The target is a cupin domain-containing protein from an Anaerolineae bacterium, and the sequence shown may be one domain of it.

Target sequence: MSSSAASPYLLFPDLLDLTVEPPQESIISRTLTKDDQLNVTLFSFAAGQALTDHSAASTAIIHILDGEAVIGLGDEKFDLKAGAWIRMEPRLTHSVFATTSLKMLLILLPKTAALKES

Starting nanobody: QVKLEESGGGLVQAGGSLRLSCAASERTDDTYAMAWFRQAPGAEREFVAVIDLDVELTYYADSVKGRFTISRDNAKVTVYLQMNNLKREDTAVYFCAVGPDWLKFIRGVGDDYWGQGTQVTVSS

Predicted starting complex, target first:
Amino acid sequence: MSSSAASPYLLFPDLLDLTVEPPQESIISRTLTKDDQLNVTLFSFAAGQALTDHSAASTAIIHILDGEAVIGLGDEKFDLKAGAWIRMEPRLTHSVFATTSLKMLLILLPKTAALKES
Amino acid sequence: QVKLEESGGGLVQAGGSLRLSCAASERTDDTYAMAWFRQAPGAEREFVAVIDLDVELTYYADSVKGRFTISRDNAKVTVYLQMNNLKREDTAVYFCAVGPDWLKFIRGVGDDYWGQGTQVTVSS
């Protein structure tokens, strides 16, 4: 029997199988993995729920797995659905409004902040 | 057990600035996010700002966006709240909180650990 500390991979055959319908008027999240290279979180939004404008110091990736949302990216808003994939540079202000029940994956990359030299 | 120590409150004229600090005694599984709340006399405690300590995700209440900035010390479990363009409505006791998840704070629920609070008074 192999040691669990030696596993060279993390496998989720179907991310939607890990989601649950959130309670009415709620947003829930589940951390899939978190270390100093990346942070992966699975979100479930009840329809009509939102995270208003916010940002992170990390490169962020949103991938919509199921449902529909209005995604704010800086001063622009986009109506997006399952299949959408978004890469955001560090510090980009963004928002999420779930038009329907929404399942999305958030990936944060702590070490990819752009270096700006004066 | 995590201990929180707030400082930096005081009396300031409207339009002025203050910087609050909150230090947590240690980093544990319960210290992935730190937040500021405030409570005015006779009001419910309200969310102000939160930061995730690993990725520095920041989220603000609408009433303070553009005026307040939450930040953290790279080496310590310490967060700051820079408050600019203060208004009389910002008068409150400001509380620091720590917990495992930043999302829990923006919904105002949970059994998070709280500090004793620091008074901010904005005069006209």

The site comprises strand residues such as Ile27, Lys34, Phe43 and Leu108, the loop from Thr52 to Ser58, and helical Pro110. Numbering is sequential along each chain, rather than by an antibody scheme. All structures and binding effects here are computed, not measured. Each variant is compared with the reference, the best design so far.

## Variant 1: position 107

Mutating CDR3 arginine 107 to glutamine increases predicted affinity greatly. Both residues hydrogen-bond to the backbone of target Ile27, but glutamine also packs against it, and binder Val55 gains contact with target Ser58. The shorter, neutral side chain probably fits better beside this hydrophobic residue. The variant becomes the reference.

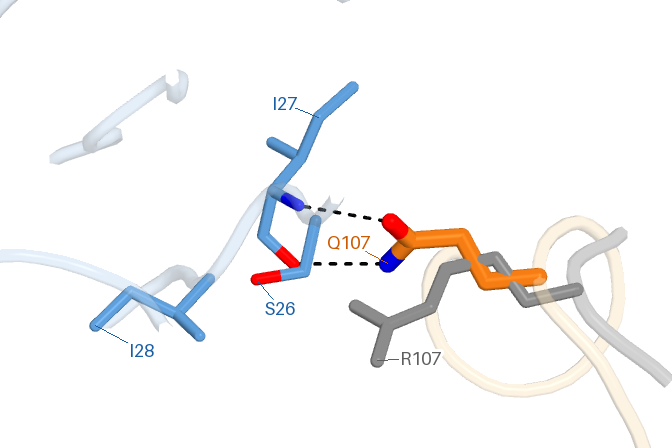
Arginine 107 to glutamine near target Ser26, Ile27 and Ile28, with old side chains gray, new ones orange and target residues blue. Each close-up shows one of several predicted models, with close polar atoms joined by dashes; the text goes by what most predictions agree on, which may be fewer bonds.

## Variant 2: positions 32, 56 and 58

Changing tyrosine 32 to aspartate, glutamate 56 to lysine and threonine 58 to lysine is far inferior by the computed score. No reliable binding pose emerges. In the reference, CDR1 Tyr32 rests against target Lys34, while CDR2 Glu56 and Thr58 form backbone hydrogen bonds with target Ala57 and Ser55. Two long, positive side chains may disturb that pairing, though no mutation is isolated.

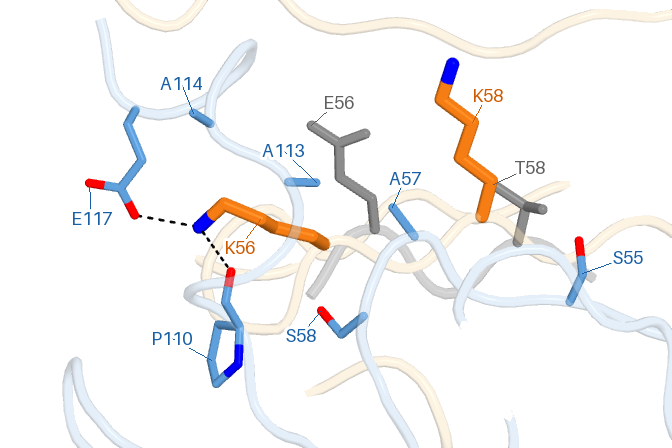
Glutamate 56 and threonine 58, each to lysine, with target residues including Ser55, Ala57 and Ser58.

## Variant 3: position 52

With CDR2 aspartate 52 mutated to glutamate, predicted affinity is essentially unchanged. Either acid forms a salt bridge with target Lys34, so the extra length adds nothing evident here. The reference keeps aspartate.

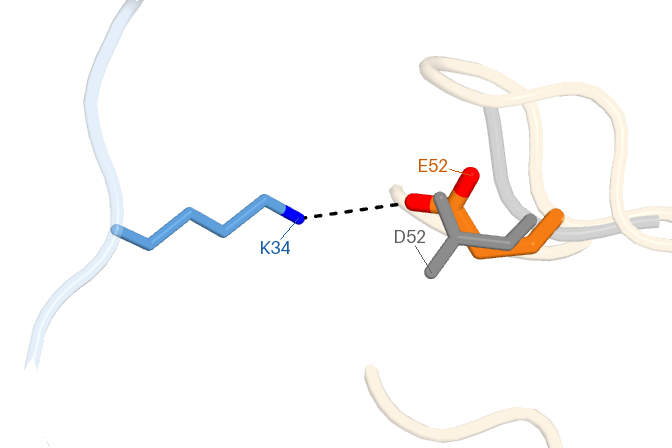
Aspartate 52 to glutamate beside target Lys34.

## Variant 4: positions 32, 54 and 101

Tyrosine 32 to aspartate, aspartate 54 to glutamine and aspartate 101 to asparagine together increase predicted affinity. Asp32 replaces tyrosine's packing on target Lys34 with a salt bridge. CDR2 Gln54 gives up its predecessor's bridge to that lysine but still packs against it, reaches target Pro110, and hydrogen-bonds to Asn39 and the Asp35 backbone. In CDR3, Asn101 turns a marginal contact with target Ser29 into a hydrogen bond.

Charge pairing thus shifts to CDR1, while the amides, able to both donate and accept hydrogen bonds, find new partners. The credit cannot be divided, and all three mutations are carried forward.

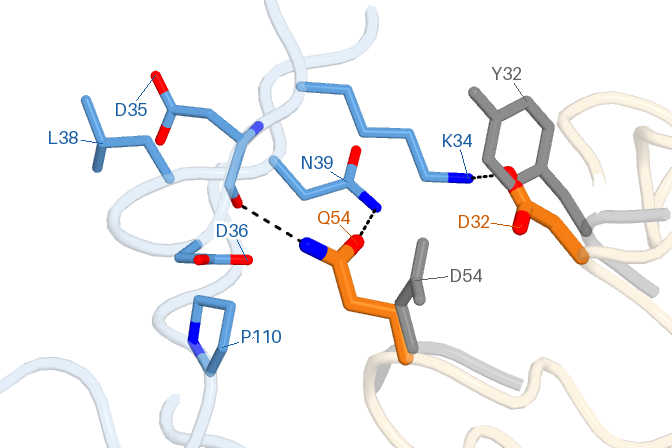
Aspartate 54 to glutamine and tyrosine 32 to aspartate, with target residues including Lys34, Asp35, Asn39 and Pro110.

## Variant 5: positions 59, 103 and 106

Predicted affinity decreases sharply with tyrosine 59 to lysine, leucine 103 to alanine and isoleucine 106 to leucine. The complex cannot be modelled with confidence. In the reference, CDR2 Tyr59 lies against target Leu51, Thr52 and His54 and hydrogen-bonds to Thr52. CDR3 Leu103 covers target Ile27, Ile28, Ser29 and Phe43, whereas Ile106 only grazes Leu51. Losing the ring and truncating the leucine plausibly removes important packing.

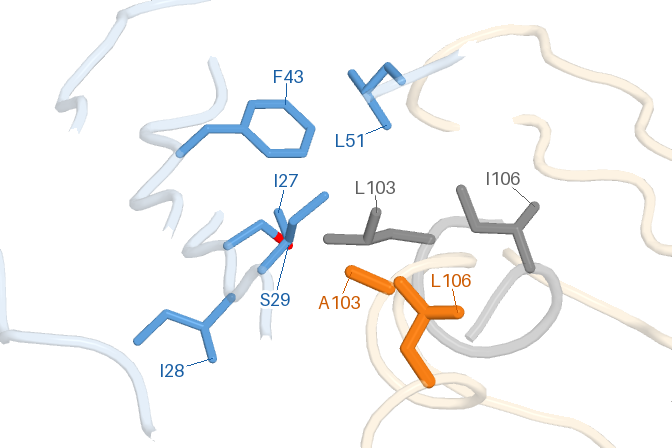
Leucine 103 to alanine and isoleucine 106 to leucine, near target Ile27, Ile28, Ser29, Phe43 and Leu51.

## Variant 6: positions 54, 58 and 101

Glutamine 54 to asparagine, threonine 58 to alanine and asparagine 101 to phenylalanine give a variant that is much inferior by the computed score. Its placement is uncertain. The shorter Asn54 may not reach target Asp35 and Asn39, and the Phe101 side chain cannot hydrogen-bond to target Ser29. Alanine could retain Thr58's backbone bond but may favor an extended strand less.

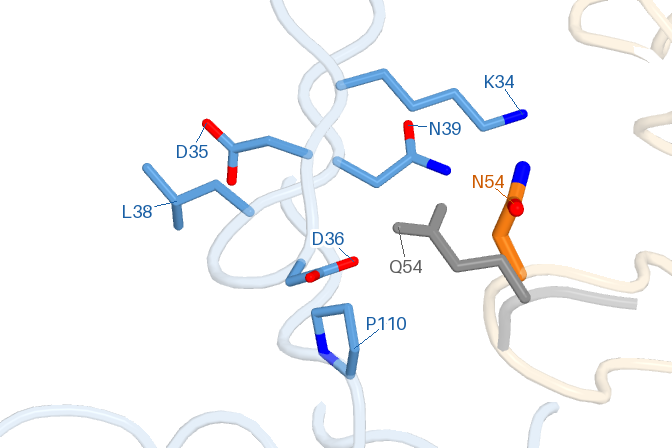
Glutamine 54 to asparagine, laid onto the reference pose, with target residues including Lys34, Asp35, Asn39 and Pro110.

## Variant 7: positions 32, 58 and 103

Mutating aspartate 32 to lysine, threonine 58 to isoleucine and leucine 103 to tryptophan decreases predicted affinity greatly. No dependable pose results. Lys32 puts a like charge where aspartate paired with target Lys34, and tryptophan may be too bulky for leucine's place by target Ile27 and Phe43. Either could be responsible, as could the change at position 58, whose backbone bonds to target Ser55 in the reference.

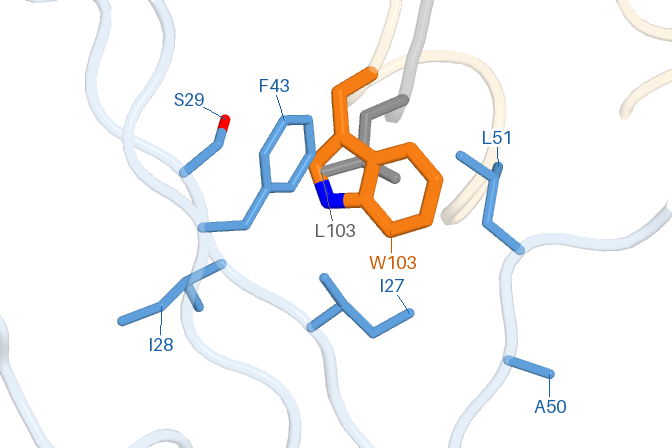
Leucine 103 to tryptophan, with target residues including Ile27, Phe43 and Leu51.

## Variant 8: positions 56, 103 and 107

The combination of glutamate 56 to aspartate, leucine 103 to phenylalanine and glutamine 107 to histidine is far inferior by the computed score. Yet several contacts are gained: Asp56 packs on target Ala57, Phe103 adds target Leu51 to leucine's partners, and binder Val55 and Pro100 engage target Pro110 and Lys34, respectively. His107 still touches target Ile27 but loses the hydrogen bond to its backbone. That loss, or crowding by the phenylalanine, may outweigh the gains.

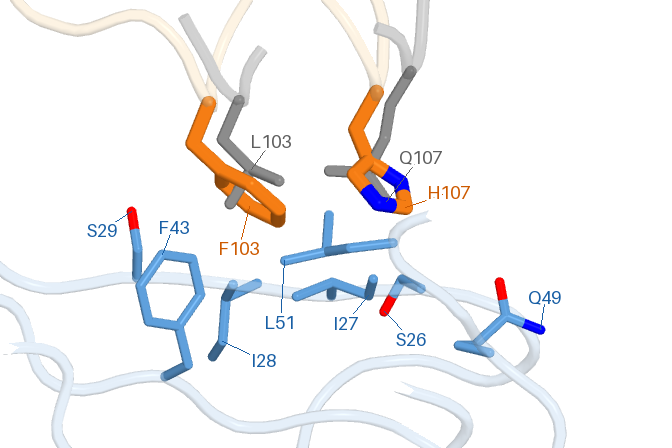
Leucine 103 to phenylalanine and glutamine 107 to histidine, with target residues including Ile27, Phe43 and Leu51.

## Variant 9: positions 52 and 56

Predicted affinity increases with aspartate 52 to glutamate and glutamate 56 to aspartate. In the current reference, Asp52 makes only slight contact with target Lys34, and the longer glutamate restores the salt bridge. Position 56 skims target Ser55, Ala56 and Ala57 with either acid, while binder Val55 gains packing on target Pro110.

Glu52 made no difference in variant 3, so its reach may matter only once its neighbors have changed, although Asp56 could also contribute. Both mutations join the reference.

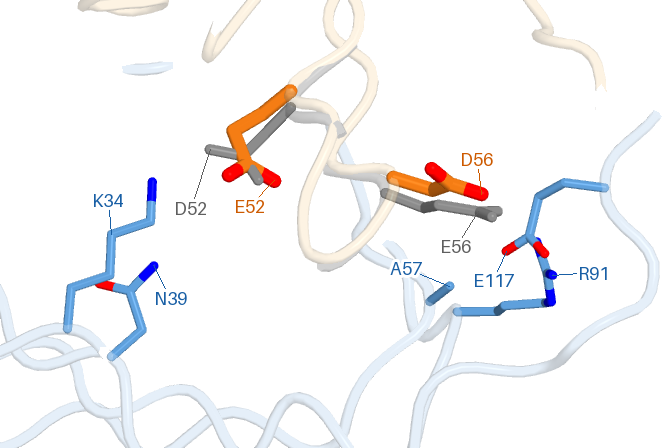
Glutamate 56 to aspartate and aspartate 52 to glutamate, with target residues including Lys34 and Ala57.

## Variant 10: positions 54 and 106

With glutamine 54 to asparagine and isoleucine 106 to glycine, predicted affinity decreases steeply. As in variant 6, which also carries Asn54, no convincing pose forms. The shorter amide may miss target Asp35 and Asn39, and glycine may loosen CDR3. These effects cannot be separated.

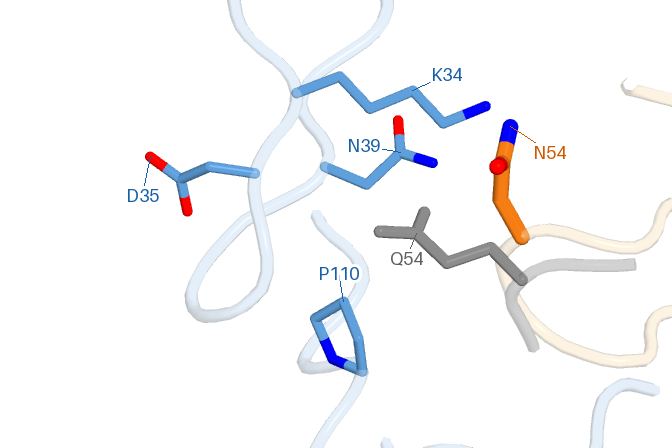
Glutamine 54 to asparagine, laid onto the reference pose, near target Lys34, Asp35, Asn39 and Pro110.

## Variant 11: position 54

Glutamine 54 to tyrosine is inferior by the computed score. The ring extends the packing to target Leu38, Asn39 and Leu108, and the residue hydrogen-bonds to the backbones of Asp35, Leu38 and Asn39. However, binder Glu52 loses its salt bridge to target Lys34. The larger side chain appears to gain contacts at its neighbor's expense, and glutamine stays.

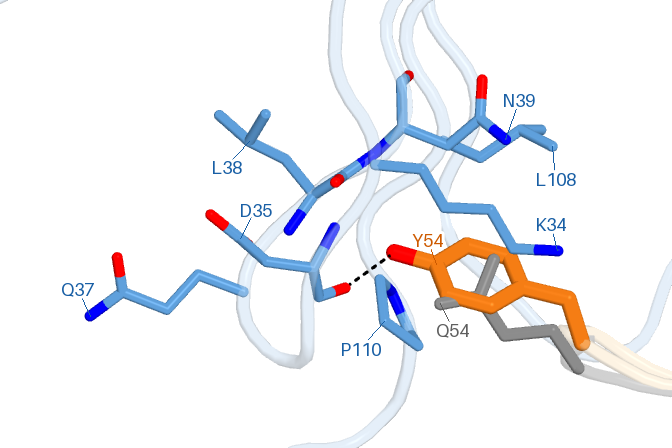
Glutamine 54 to tyrosine, with target residues including Lys34, Asp35, Leu38, Asn39 and Leu108.

## Variant 12: position 57

Mutating CDR2 leucine 57 to proline causes a large decrease in predicted affinity. The binder no longer docks reliably. Leu57 packs against target His54 and Ala56, between binder residues that hydrogen-bond to the target backbone. Proline lacks a backbone NH and restricts the chain, so it probably distorts this pairing as well as sacrificing leucine's packing.

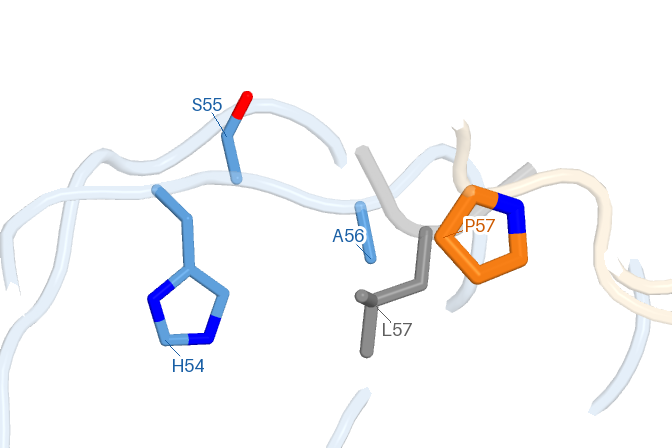
Leucine 57 to proline beside target His54, Ser55 and Ala56.

## Variant 13: position 106

On its own, isoleucine 106 to aspartate is much inferior by the computed score. No confident pose remains, which isoleucine's faint contact with target Leu51 does not explain. It may support the shape of CDR3, or a charge may be unwelcome beside this hydrophobic surface.

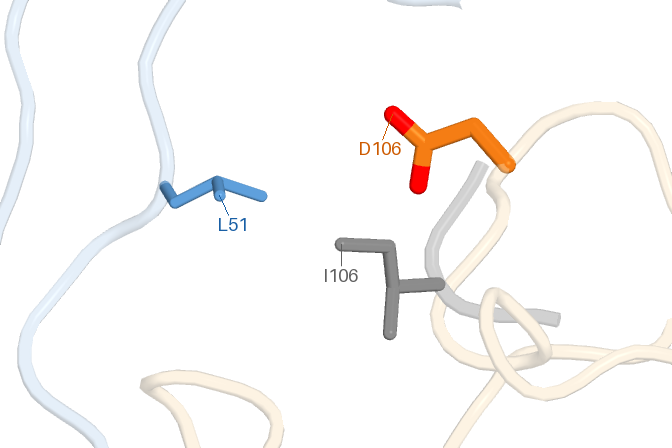
Isoleucine 106 to aspartate, laid onto the reference pose, near target Leu51.

## Variant 14: positions 57, 102 and 107

Leucine 57 to methionine, tryptophan 102 to phenylalanine and glutamine 107 to asparagine together decrease predicted affinity greatly. Met57 keeps leucine's contacts and adds target Leu108, and binder Gln54 gains packing on target Asn39. CDR3 Phe102 still meets target Phe43 and Leu51, though with a smaller ring. Asn107 retains the hydrogen bond to target Ile27 but not the packing, and binder Glu52 loses its bridge to Lys34. These losses may collectively explain the result.

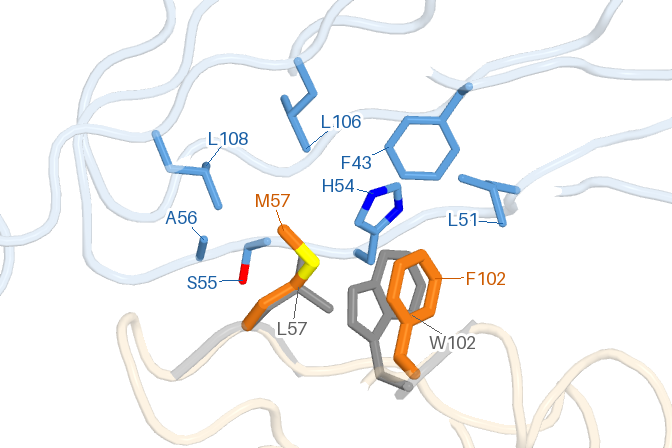
Leucine 57 to methionine and tryptophan 102 to phenylalanine, with target residues including Phe43, Leu51, His54 and Leu108.

## Variant 15: positions 31, 54 and 55

Changing threonine 31 to leucine, glutamine 54 to aspartate and valine 55 to leucine is far inferior by the computed score. CDR1 position 31 has no persistent target contact either way. Asp54 forms a salt bridge with target Lys34 but forfeits glutamine's packing and its hydrogen bonds to Asp35 and Asn39. Leu55 keeps the backbone bond to target Ala57 and the packing on Leu108 and Pro110, but loses Ser58. With binder Asp32 and Glu52 already near Lys34, another acid may be a poor trade.

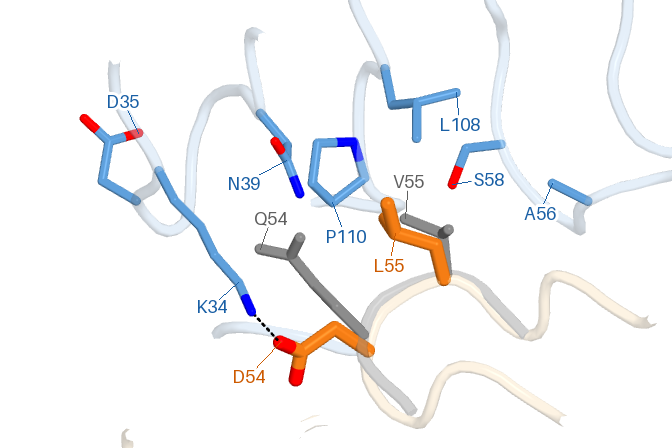
Valine 55 to leucine and glutamine 54 to aspartate, with target residues including Lys34, Asn39, Ser58 and Leu108.

## The final design

Variant 9 is the best overall, with a confidently modelled interface and predicted affinity far above that of the starting design. It carries Asp32, Glu52, Gln54, Asp56, Asn101 and Gln107.

Final sequence: QVKLEESGGGLVQAGGSLRLSCAASERTDDTDAMAWFRQAPGAEREFVAVIELQVDLTYYADSVKGRFTISRDNAKVTVYLQMNNLKREDTAVYFCAVGPNWLKFIQGVGDDYWGQGTQVTVSS

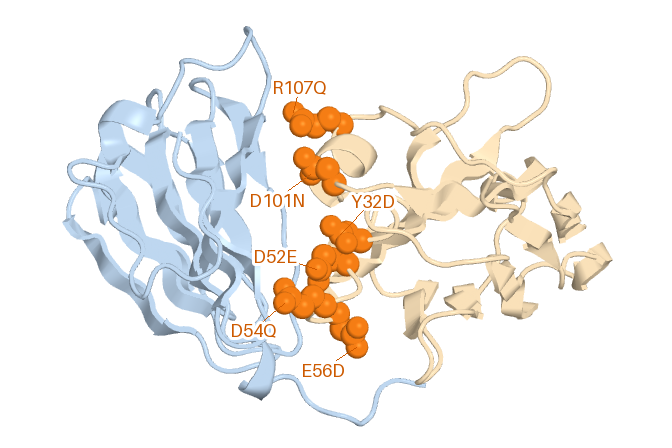
The final complex, with the target pale blue, the binder pale orange and side chains that differ from the start as orange spheres.

The predictions favor acids at binder positions 32 and 52 to pair with target Lys34, and glutamine at 54 to reach Asp35 and Asn39. They favor an intact CDR2 strand, with Val55 and Thr58 bonding to the backbone of the target loop, Leu57 and Tyr59 packing against that loop, and framework Lys65 hydrogen-bonding to target Thr52 and Asp53. In CDR3, they favor hydrophobic Trp102 and Leu103 over the target's Phe43 patch, and Gln107 both bonding to and packing on Ile27, the only gain traced to a single mutation.

Tyrosine at 54, proline at 57 and aspartate at 106 each decrease predicted affinity on their own. Lysines at 32, 56, 58 or 59, shorter amides at 54 or 107, and resized side chains at 102 or 103 also look unfavorable, though they are tested only in combination. Added contacts do not guarantee a better prediction, particularly when an existing salt bridge or hydrogen bond is lost.